The starting design is a 122-residue nanobody that lies against bacterial small ribosomal subunit protein bS18, touching it with framework residues as well as its CDR loops. All structures here are computed, and every verdict on binding comes from a prediction about the interface, not a measurement.

Target sequence: MQKKRKPRKLPPVKTNDPFVKAGTQPTYKQPEELAPYLSDRGKIMPKSRTGLTAKTQRRLAREVKRARHLALLPFVSGQR

Starting nanobody: QVQLVESGGGLVQAGGSLRLSCAASGRISSDTYFGWFRQAPGKERDIVAAIRWSDGITYYADSVKGRFTISRDNAKNTVYLQMNSLKPEDTAVYYCNARYPTGTSGRWEGSWGQGTQVTVSS

Numbering is sequential along each chain, not by an antibody scheme. The binder's Tyr33 and Tyr59 cover the target's nonpolar stretch from Leu70 to Pro74. In CDR3, Arg99 lies against target Pro31 and Glu32, while Trp108 sits among target Ala35, Leu38, Asp40 and Pro74. Framework residues Phe37 and Glu44 to Ile47 meet the target from Lys29 to Pro31. Each round modifies the template, the best design so far, and is compared with it.

## Round 1

Tyr33Ile/Arg99Asn scores far below the starting design. Binder Tyr33 covers target Ala71 to Pro74, and Arg99 hydrogen-bonds to the backbone of target Leu72. The shorter replacements may fit these surfaces poorly, but the variant cannot be placed reliably, and neither change can be blamed alone.

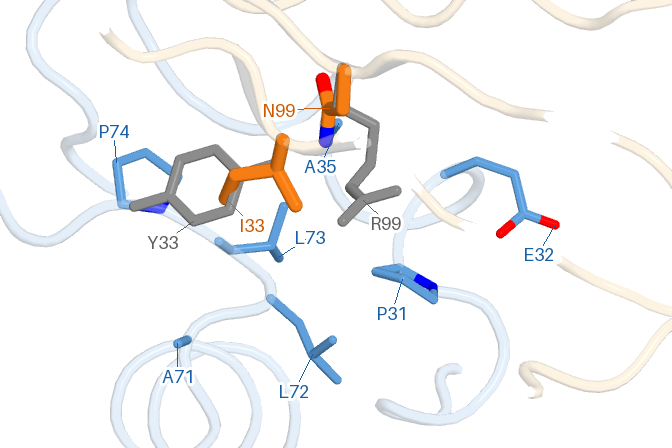
Tyr33Ile/Arg99Asn overlaid on the template's pose near target Pro31, Glu32 and Ala71 to Pro74, with old side chains gray, new ones orange and target residues blue. These views use one predicted model apiece and draw its polar contacts as dashes; the text counts only contacts that most of the models share.

## Round 2

Tyr59Lys/Arg99His is predicted to impair binding severely. In the template, Tyr59 rests on target Leu70 and Leu72, a greasy patch that probably suits a ring better than a charged lysine. Histidine may also miss the backbone hydrogen bond made by binder Arg99. No dependable pose emerges.

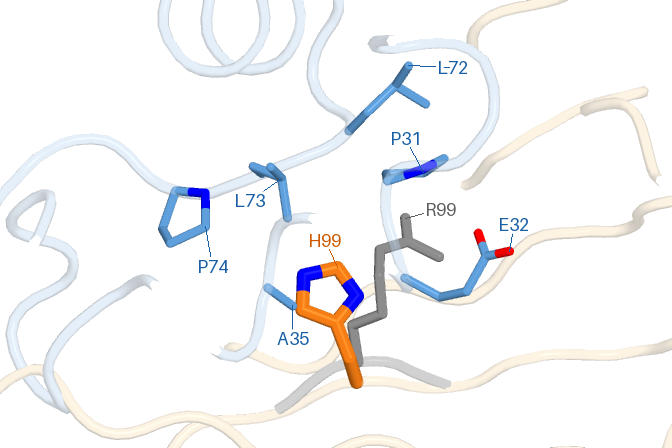
Arg99His overlaid on the template's pose, near target Pro31, Glu32 and Leu72.

## Round 3

Tyr33Leu/Gly106Ala is expected to reduce affinity sharply. Binder Gly106 shares a backbone hydrogen bond with target Asp40, and an added methyl could restrict that part of the loop. Leucine stays nonpolar but lacks the flat face that tyrosine offers target Ala71 to Pro74. The variant's placement is too uncertain to check either idea.

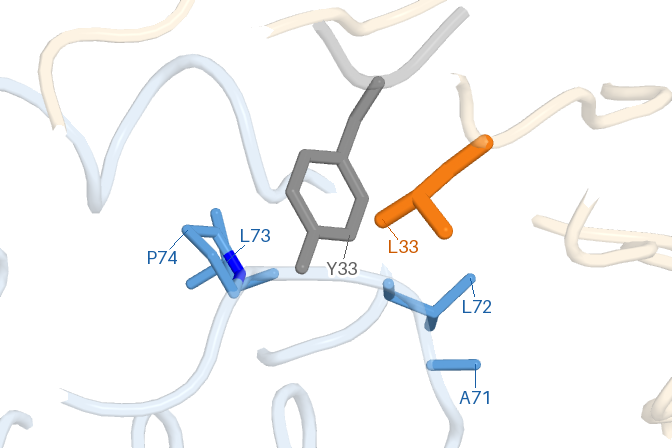
Tyr33Leu beside target Ala71, Leu72, Leu73 and Pro74.

## Round 4

Arg52Lys/Trp108Asn scores far below the template and has no trustworthy pose. Binder Arg52 only grazes target Ala71, whereas Trp108 combines broad packing with hydrogen bonds to the target backbone from Leu38 to Asp40. Exchanging its large ring for a small amide is the likelier cause.

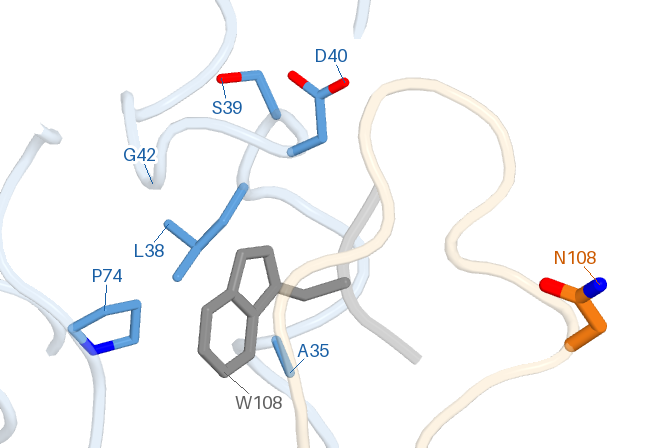
Trp108Asn overlaid on the template's pose, among target Ala35, Leu38, Asp40 and Pro74.

## Round 5

With Tyr59Glu/Pro101Val, binding is predicted to be greatly impaired. Binder Pro101 has only a glancing contact with target Asp40, so suspicion falls on the glutamate, which would bring a charge to target Leu70 and Leu72. The new contacts cannot be modelled reliably.

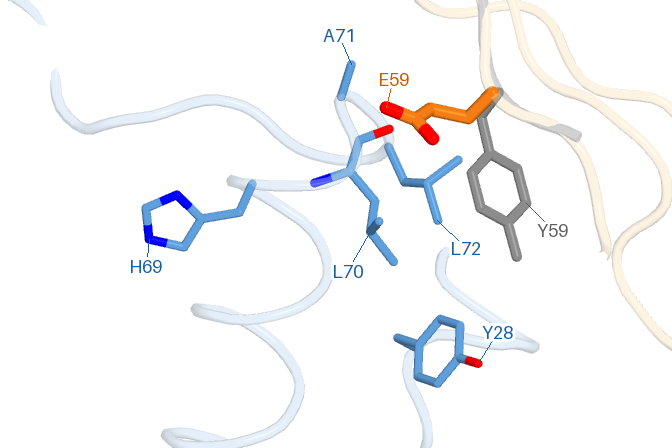
Tyr59Glu overlaid on the template's pose, near target Tyr28, Leu70 and Leu72.

## Round 6

Arg99Leu/Pro101Tyr is predicted to improve binding and becomes the template. Binder Leu99 gives up arginine's hydrogen bond and its contact with target Glu32, lying instead against the nonpolar Pro31 and Leu73. The larger Tyr101 reaches target Asp40 and Arg80. Either change could supply the gain.

The pose also shifts. Binder Phe37 picks up target Lys29 and Leu72, and binder Glu44 forms a salt bridge with that lysine, while framework Arg45 and Asp46 lose their hydrogen bonds to target Gln30.

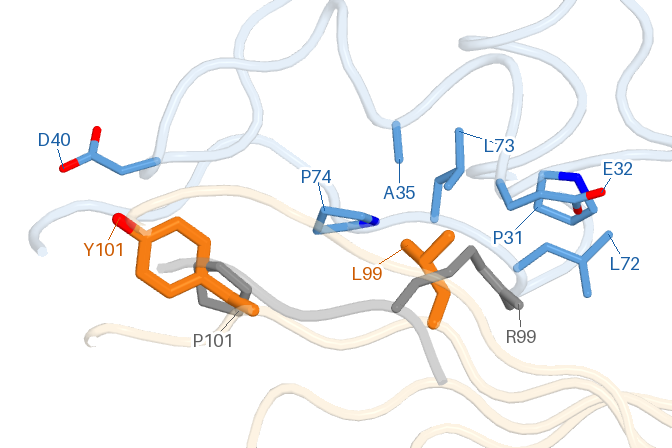
Arg99Leu/Pro101Tyr with target Pro31, Glu32, Asp40 and Leu73.

## Round 7

Ala50Leu/Tyr101Asp scores far below the new template and cannot be positioned with confidence. Aspartate would replace the ring against target Asp40 with a like charge. Binder Ala50 already touches target Ala71, so leucine may also crowd that spot.

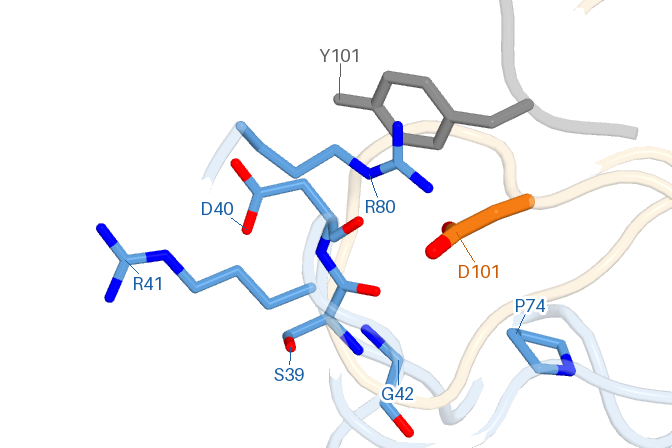
Tyr101Asp overlaid on the template's pose, near target Asp40, Arg41 and Arg80.

## Round 8

Asp31Gly/Tyr101Met is expected to reduce affinity greatly. Glycine removes the salt bridge from binder Asp31 to target Arg80, and Met101 keeps target Asp40 but also lets go of Arg80. As the pose moves, binder Glu44 loses its salt bridge to target Lys29. These losses plausibly add up.

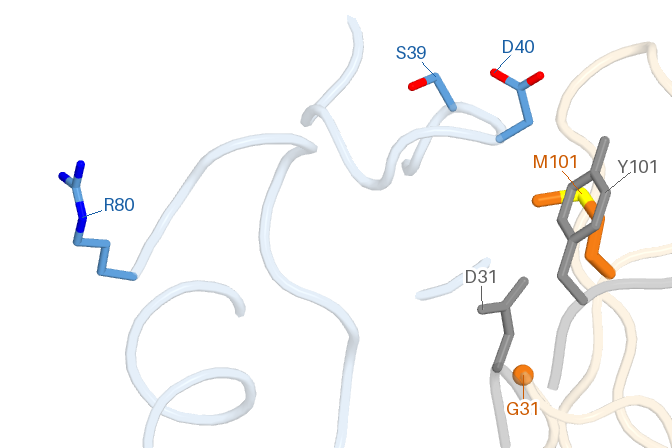
Asp31Gly/Tyr101Met with target Ser39, Asp40 and Arg80.

## Round 9

Trp108Tyr/Gly110Ser is predicted to impair binding substantially. Binder Tyr108 still meets target Ala35, Leu38 and Pro74, but the hydrogen bond to the target's Ser39 backbone disappears. Binder Ser110 gains firmer contact with target Glu32. With so much packing retained, the result suggests that tryptophan's particular shape and hydrogen bonding matter.

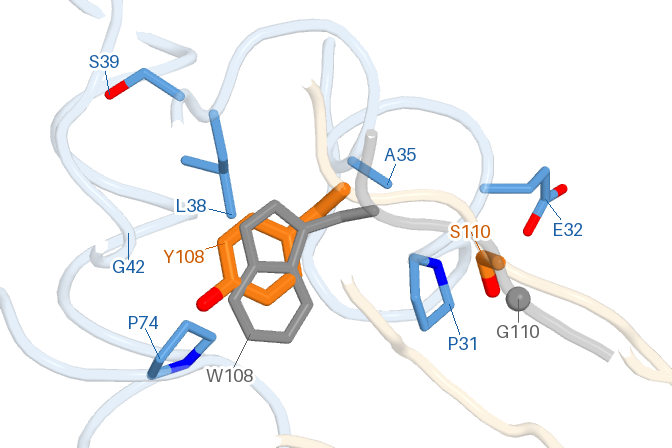
Trp108Tyr/Gly110Ser with target Glu32, Ala35, Leu38, Ser39 and Pro74.

## Round 10

Tyr33Leu/Tyr101Val scores far below the template, with no reliable placement. One lost ring covers target Leu72 to Pro74, and the other meets target Asp40 and Arg80. Valine may be too short for the latter pair, though the leucine could also be at fault.

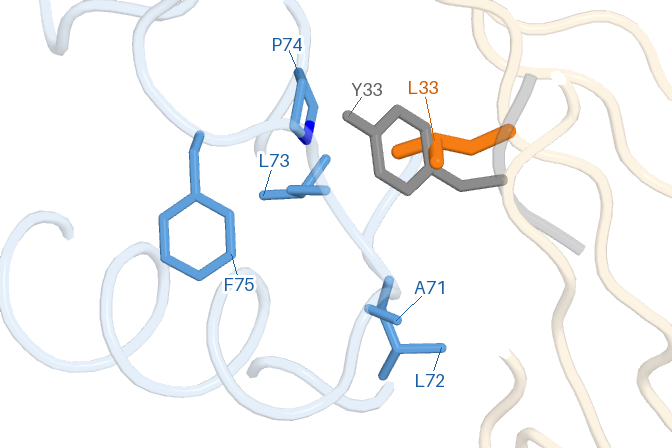
Tyr33Leu beside target Ala71 to Phe75.

## Round 11

Tyr33Ser/Leu99Phe scores about level with the template and is not kept. Binder Ser33 hydrogen-bonds to the backbone of target Ala71, while Phe99 extends to target Ala35, Leu38 and Pro74. Binder Arg52 gains hydrogen bonds to the backbone of target Arg68 and Leu73. Together these may offset the missing tyrosine ring.

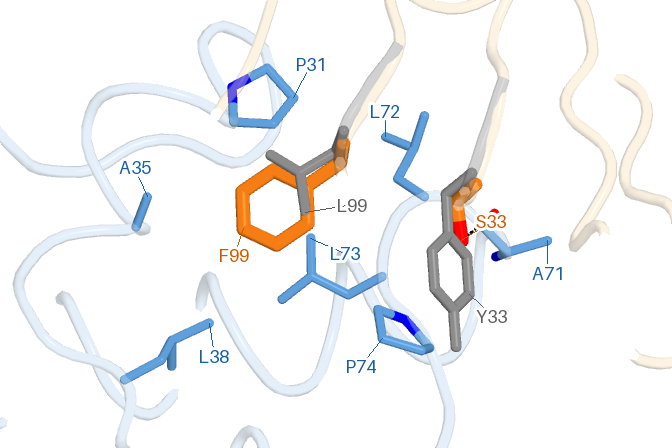
Tyr33Ser/Leu99Phe with target Pro31, Ala35, Leu38 and Ala71 to Pro74.

## Round 12

A steep reduction in affinity is expected from Leu99Ser/Trp108His. The original side chains together cover target Pro31, Ala35, Leu38, Leu73 and Pro74. Smaller, more polar ones probably leave this nonpolar surface poorly covered, although no dependable pose is available to show it.

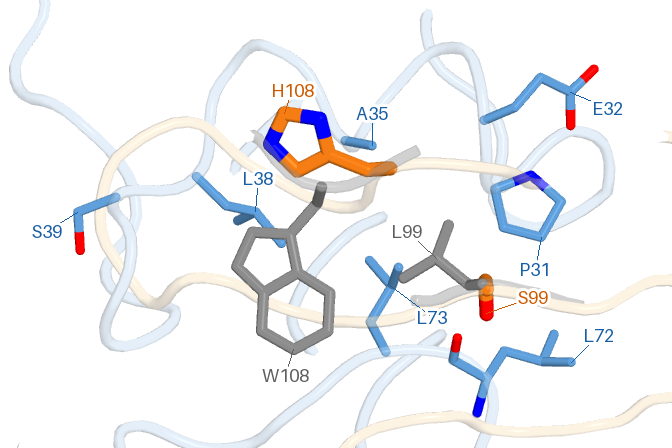
Leu99Ser/Trp108His overlaid on the template's pose, near target Pro31, Ala35, Leu38 and Leu73.

## Round 13

Arg52Lys/Leu99Pro is predicted to impair binding severely, and its placement is unresolved. Binder Arg52 has no persistent contact in this template, which points toward the proline. It could both bend the base of CDR3 and forfeit leucine's reach to target Pro31 and Leu73.

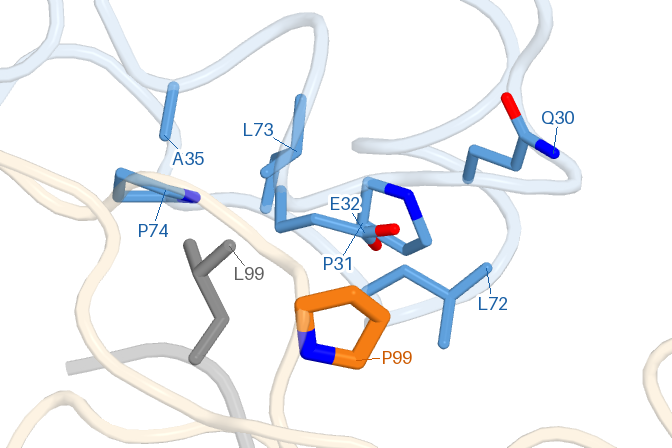
Leu99Pro overlaid on the template's pose, near target Pro31, Glu32 and Leu73.

## Round 14

Tyr33Phe/Tyr101Leu leaves predicted binding essentially unchanged, so the template stays. Binder Phe33 covers target Ala71 to Pro74 without a hydroxyl. Binder Leu101 keeps target Asp40 but loses Arg80, and binder Trp108 adds a hydrogen bond to that aspartate's backbone. Reaching target Arg80 from position 101 therefore seems dispensable here.

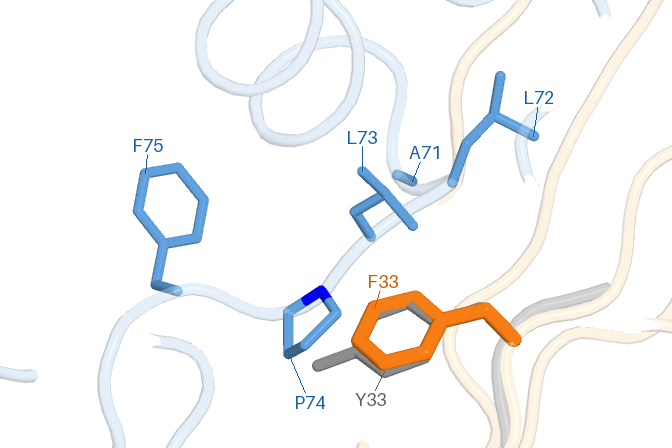
Tyr33Phe beside target Ala71 to Phe75.

## Round 15

Tyr33Gly/Gly110Ser scores above the template, and both changes are carried forward. Binder Gly33 only brushes target Ala71 and Leu72, but Ser110 settles against target Pro31 and Glu32. Binder Asp31, Ile47 and Trp108 gain contact with target Pro74, Leu70 and Gly42, respectively. Removing the ring may let its neighbours fit more closely, though its effect cannot be separated from the serine's. The same serine appears in round 9, which makes Trp108Tyr the likelier problem there.

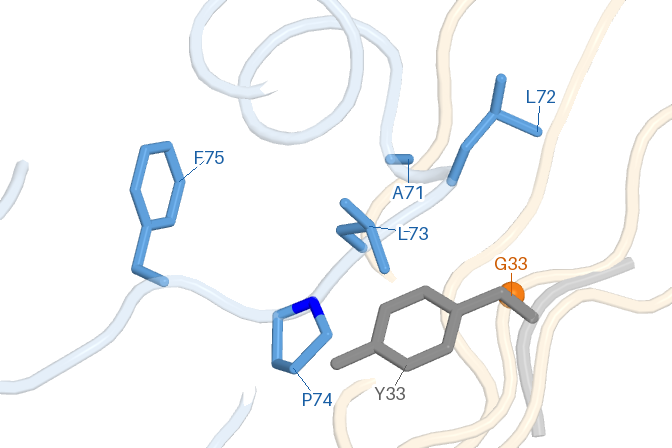
Tyr33Gly beside target Ala71 to Phe75.

## Round 16

Gly33Thr/Trp108Tyr is expected to reduce affinity markedly. Binder Thr33 touches target Leu72, but Tyr108 loses target Ala35, Leu73 and the Ser39 backbone hydrogen bond. The nanobody shifts, and its Phe37 leaves target Lys29 and Leu72. The echo of round 9 implicates the missing tryptophan, without clearing the threonine.

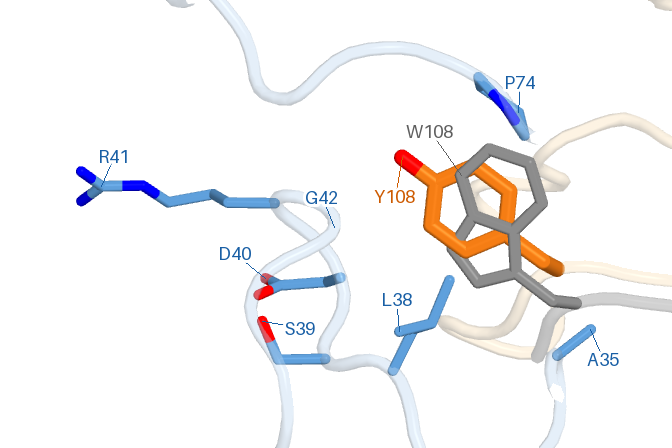
Trp108Tyr among target Ala35, Leu38, Ser39, Gly42 and Pro74.

## Round 17

Asp55Ser/Tyr100Gly is expected to enhance affinity and becomes the template. Neither position holds a steady contact before or after, so direct contacts do not explain the gain. Binder Arg52 now rests on target Ala71 and hydrogen-bonds to the backbone there and at Leu72, while binder Asp31 leaves target Pro74. The changes may act by letting the loops rearrange.

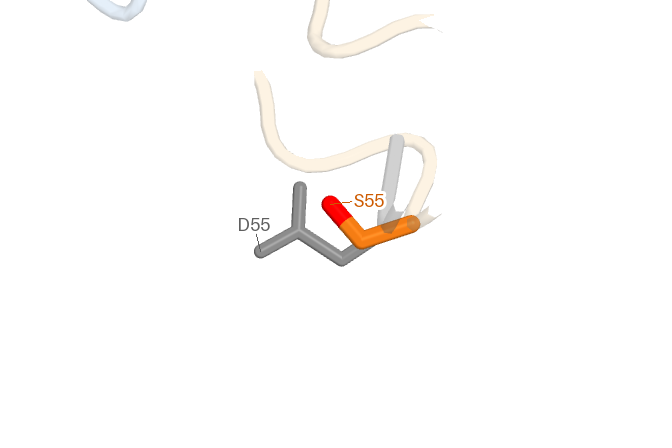
Asp55Ser, with no target residue near enough to be drawn.

## Round 18

Tyr101Asp/Ser110Asp scores far below the template. Binder Tyr101 lies against target Asp40, and Ser110 by now hydrogen-bonds to target Glu32, so each change would set one carboxylate beside another. Repulsion is a reasonable inference, though the variant yields no credible pose.

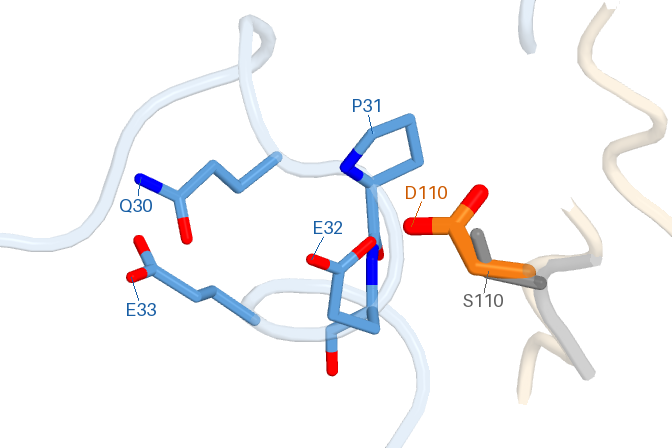
Ser110Asp overlaid on the template's pose, near target Gln30, Pro31, Glu32 and Glu33.

## The final design

The best design is the one from round 17. It carries Tyr33Gly/Asp55Ser/Arg99Leu/Tyr100Gly/Pro101Tyr/Gly110Ser, scores far above the start and has a confidently predicted interface.

Final sequence: QVQLVESGGGLVQAGGSLRLSCAASGRISSDTGFGWFRQAPGKERDIVAAIRWSSGITYYADSVKGRFTISRDNAKNTVYLQMNSLKPEDTAVYYCNALGYTGTSGRWESSWGQGTQVTVSS

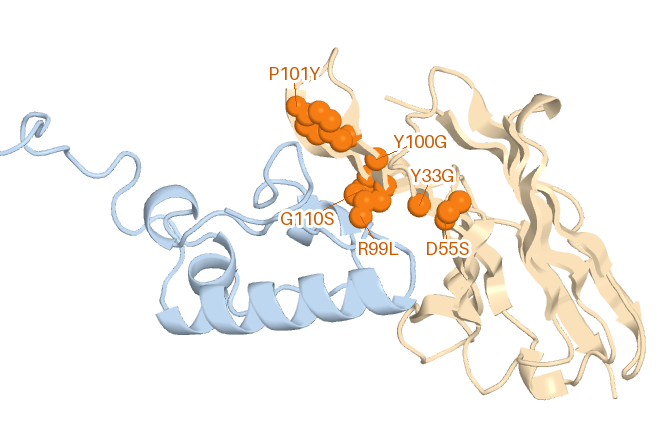
The final complex, with the target pale blue, the binder pale orange and side chains that differ from the start as orange spheres.

## What this target wants

The predictions favor a nonpolar centre supported by hydrogen bonds to the target's backbone. Binder Trp108 is the clearest anchor, covering target Ala35, Leu38, Gly42, Leu73 and Pro74 and bonding to the Ser39 backbone. Every variant replacing it scores far lower, even with tyrosine. Binder position 99 suits a sizeable hydrophobic side chain against target Pro31 and Leu73: leucine, or possibly phenylalanine.

Beside the target's acids, neutral side chains are favored: tyrosine or perhaps leucine at binder position 101 against Asp40, and serine at 110 against Glu32. Binder position 33 needs no ring. Glycine appears in the best design, where binder Arg52 covers much of the same surface, and serine and phenylalanine are tolerated in their pairings. Around the centre, the modelled interface keeps binder Phe37, Ile47, Ala50 and Tyr59 on target Leu70 to Leu72, and binder Glu44 and Asp46 paired with target Lys29.

The predictions argue against acidic residues at binder positions 59, 101 and 110, small polar residues, histidine or proline at 99, and branched side chains at 33. Because the changes always come in pairs, these preferences are inferred from patterns across rounds, not isolated one by one.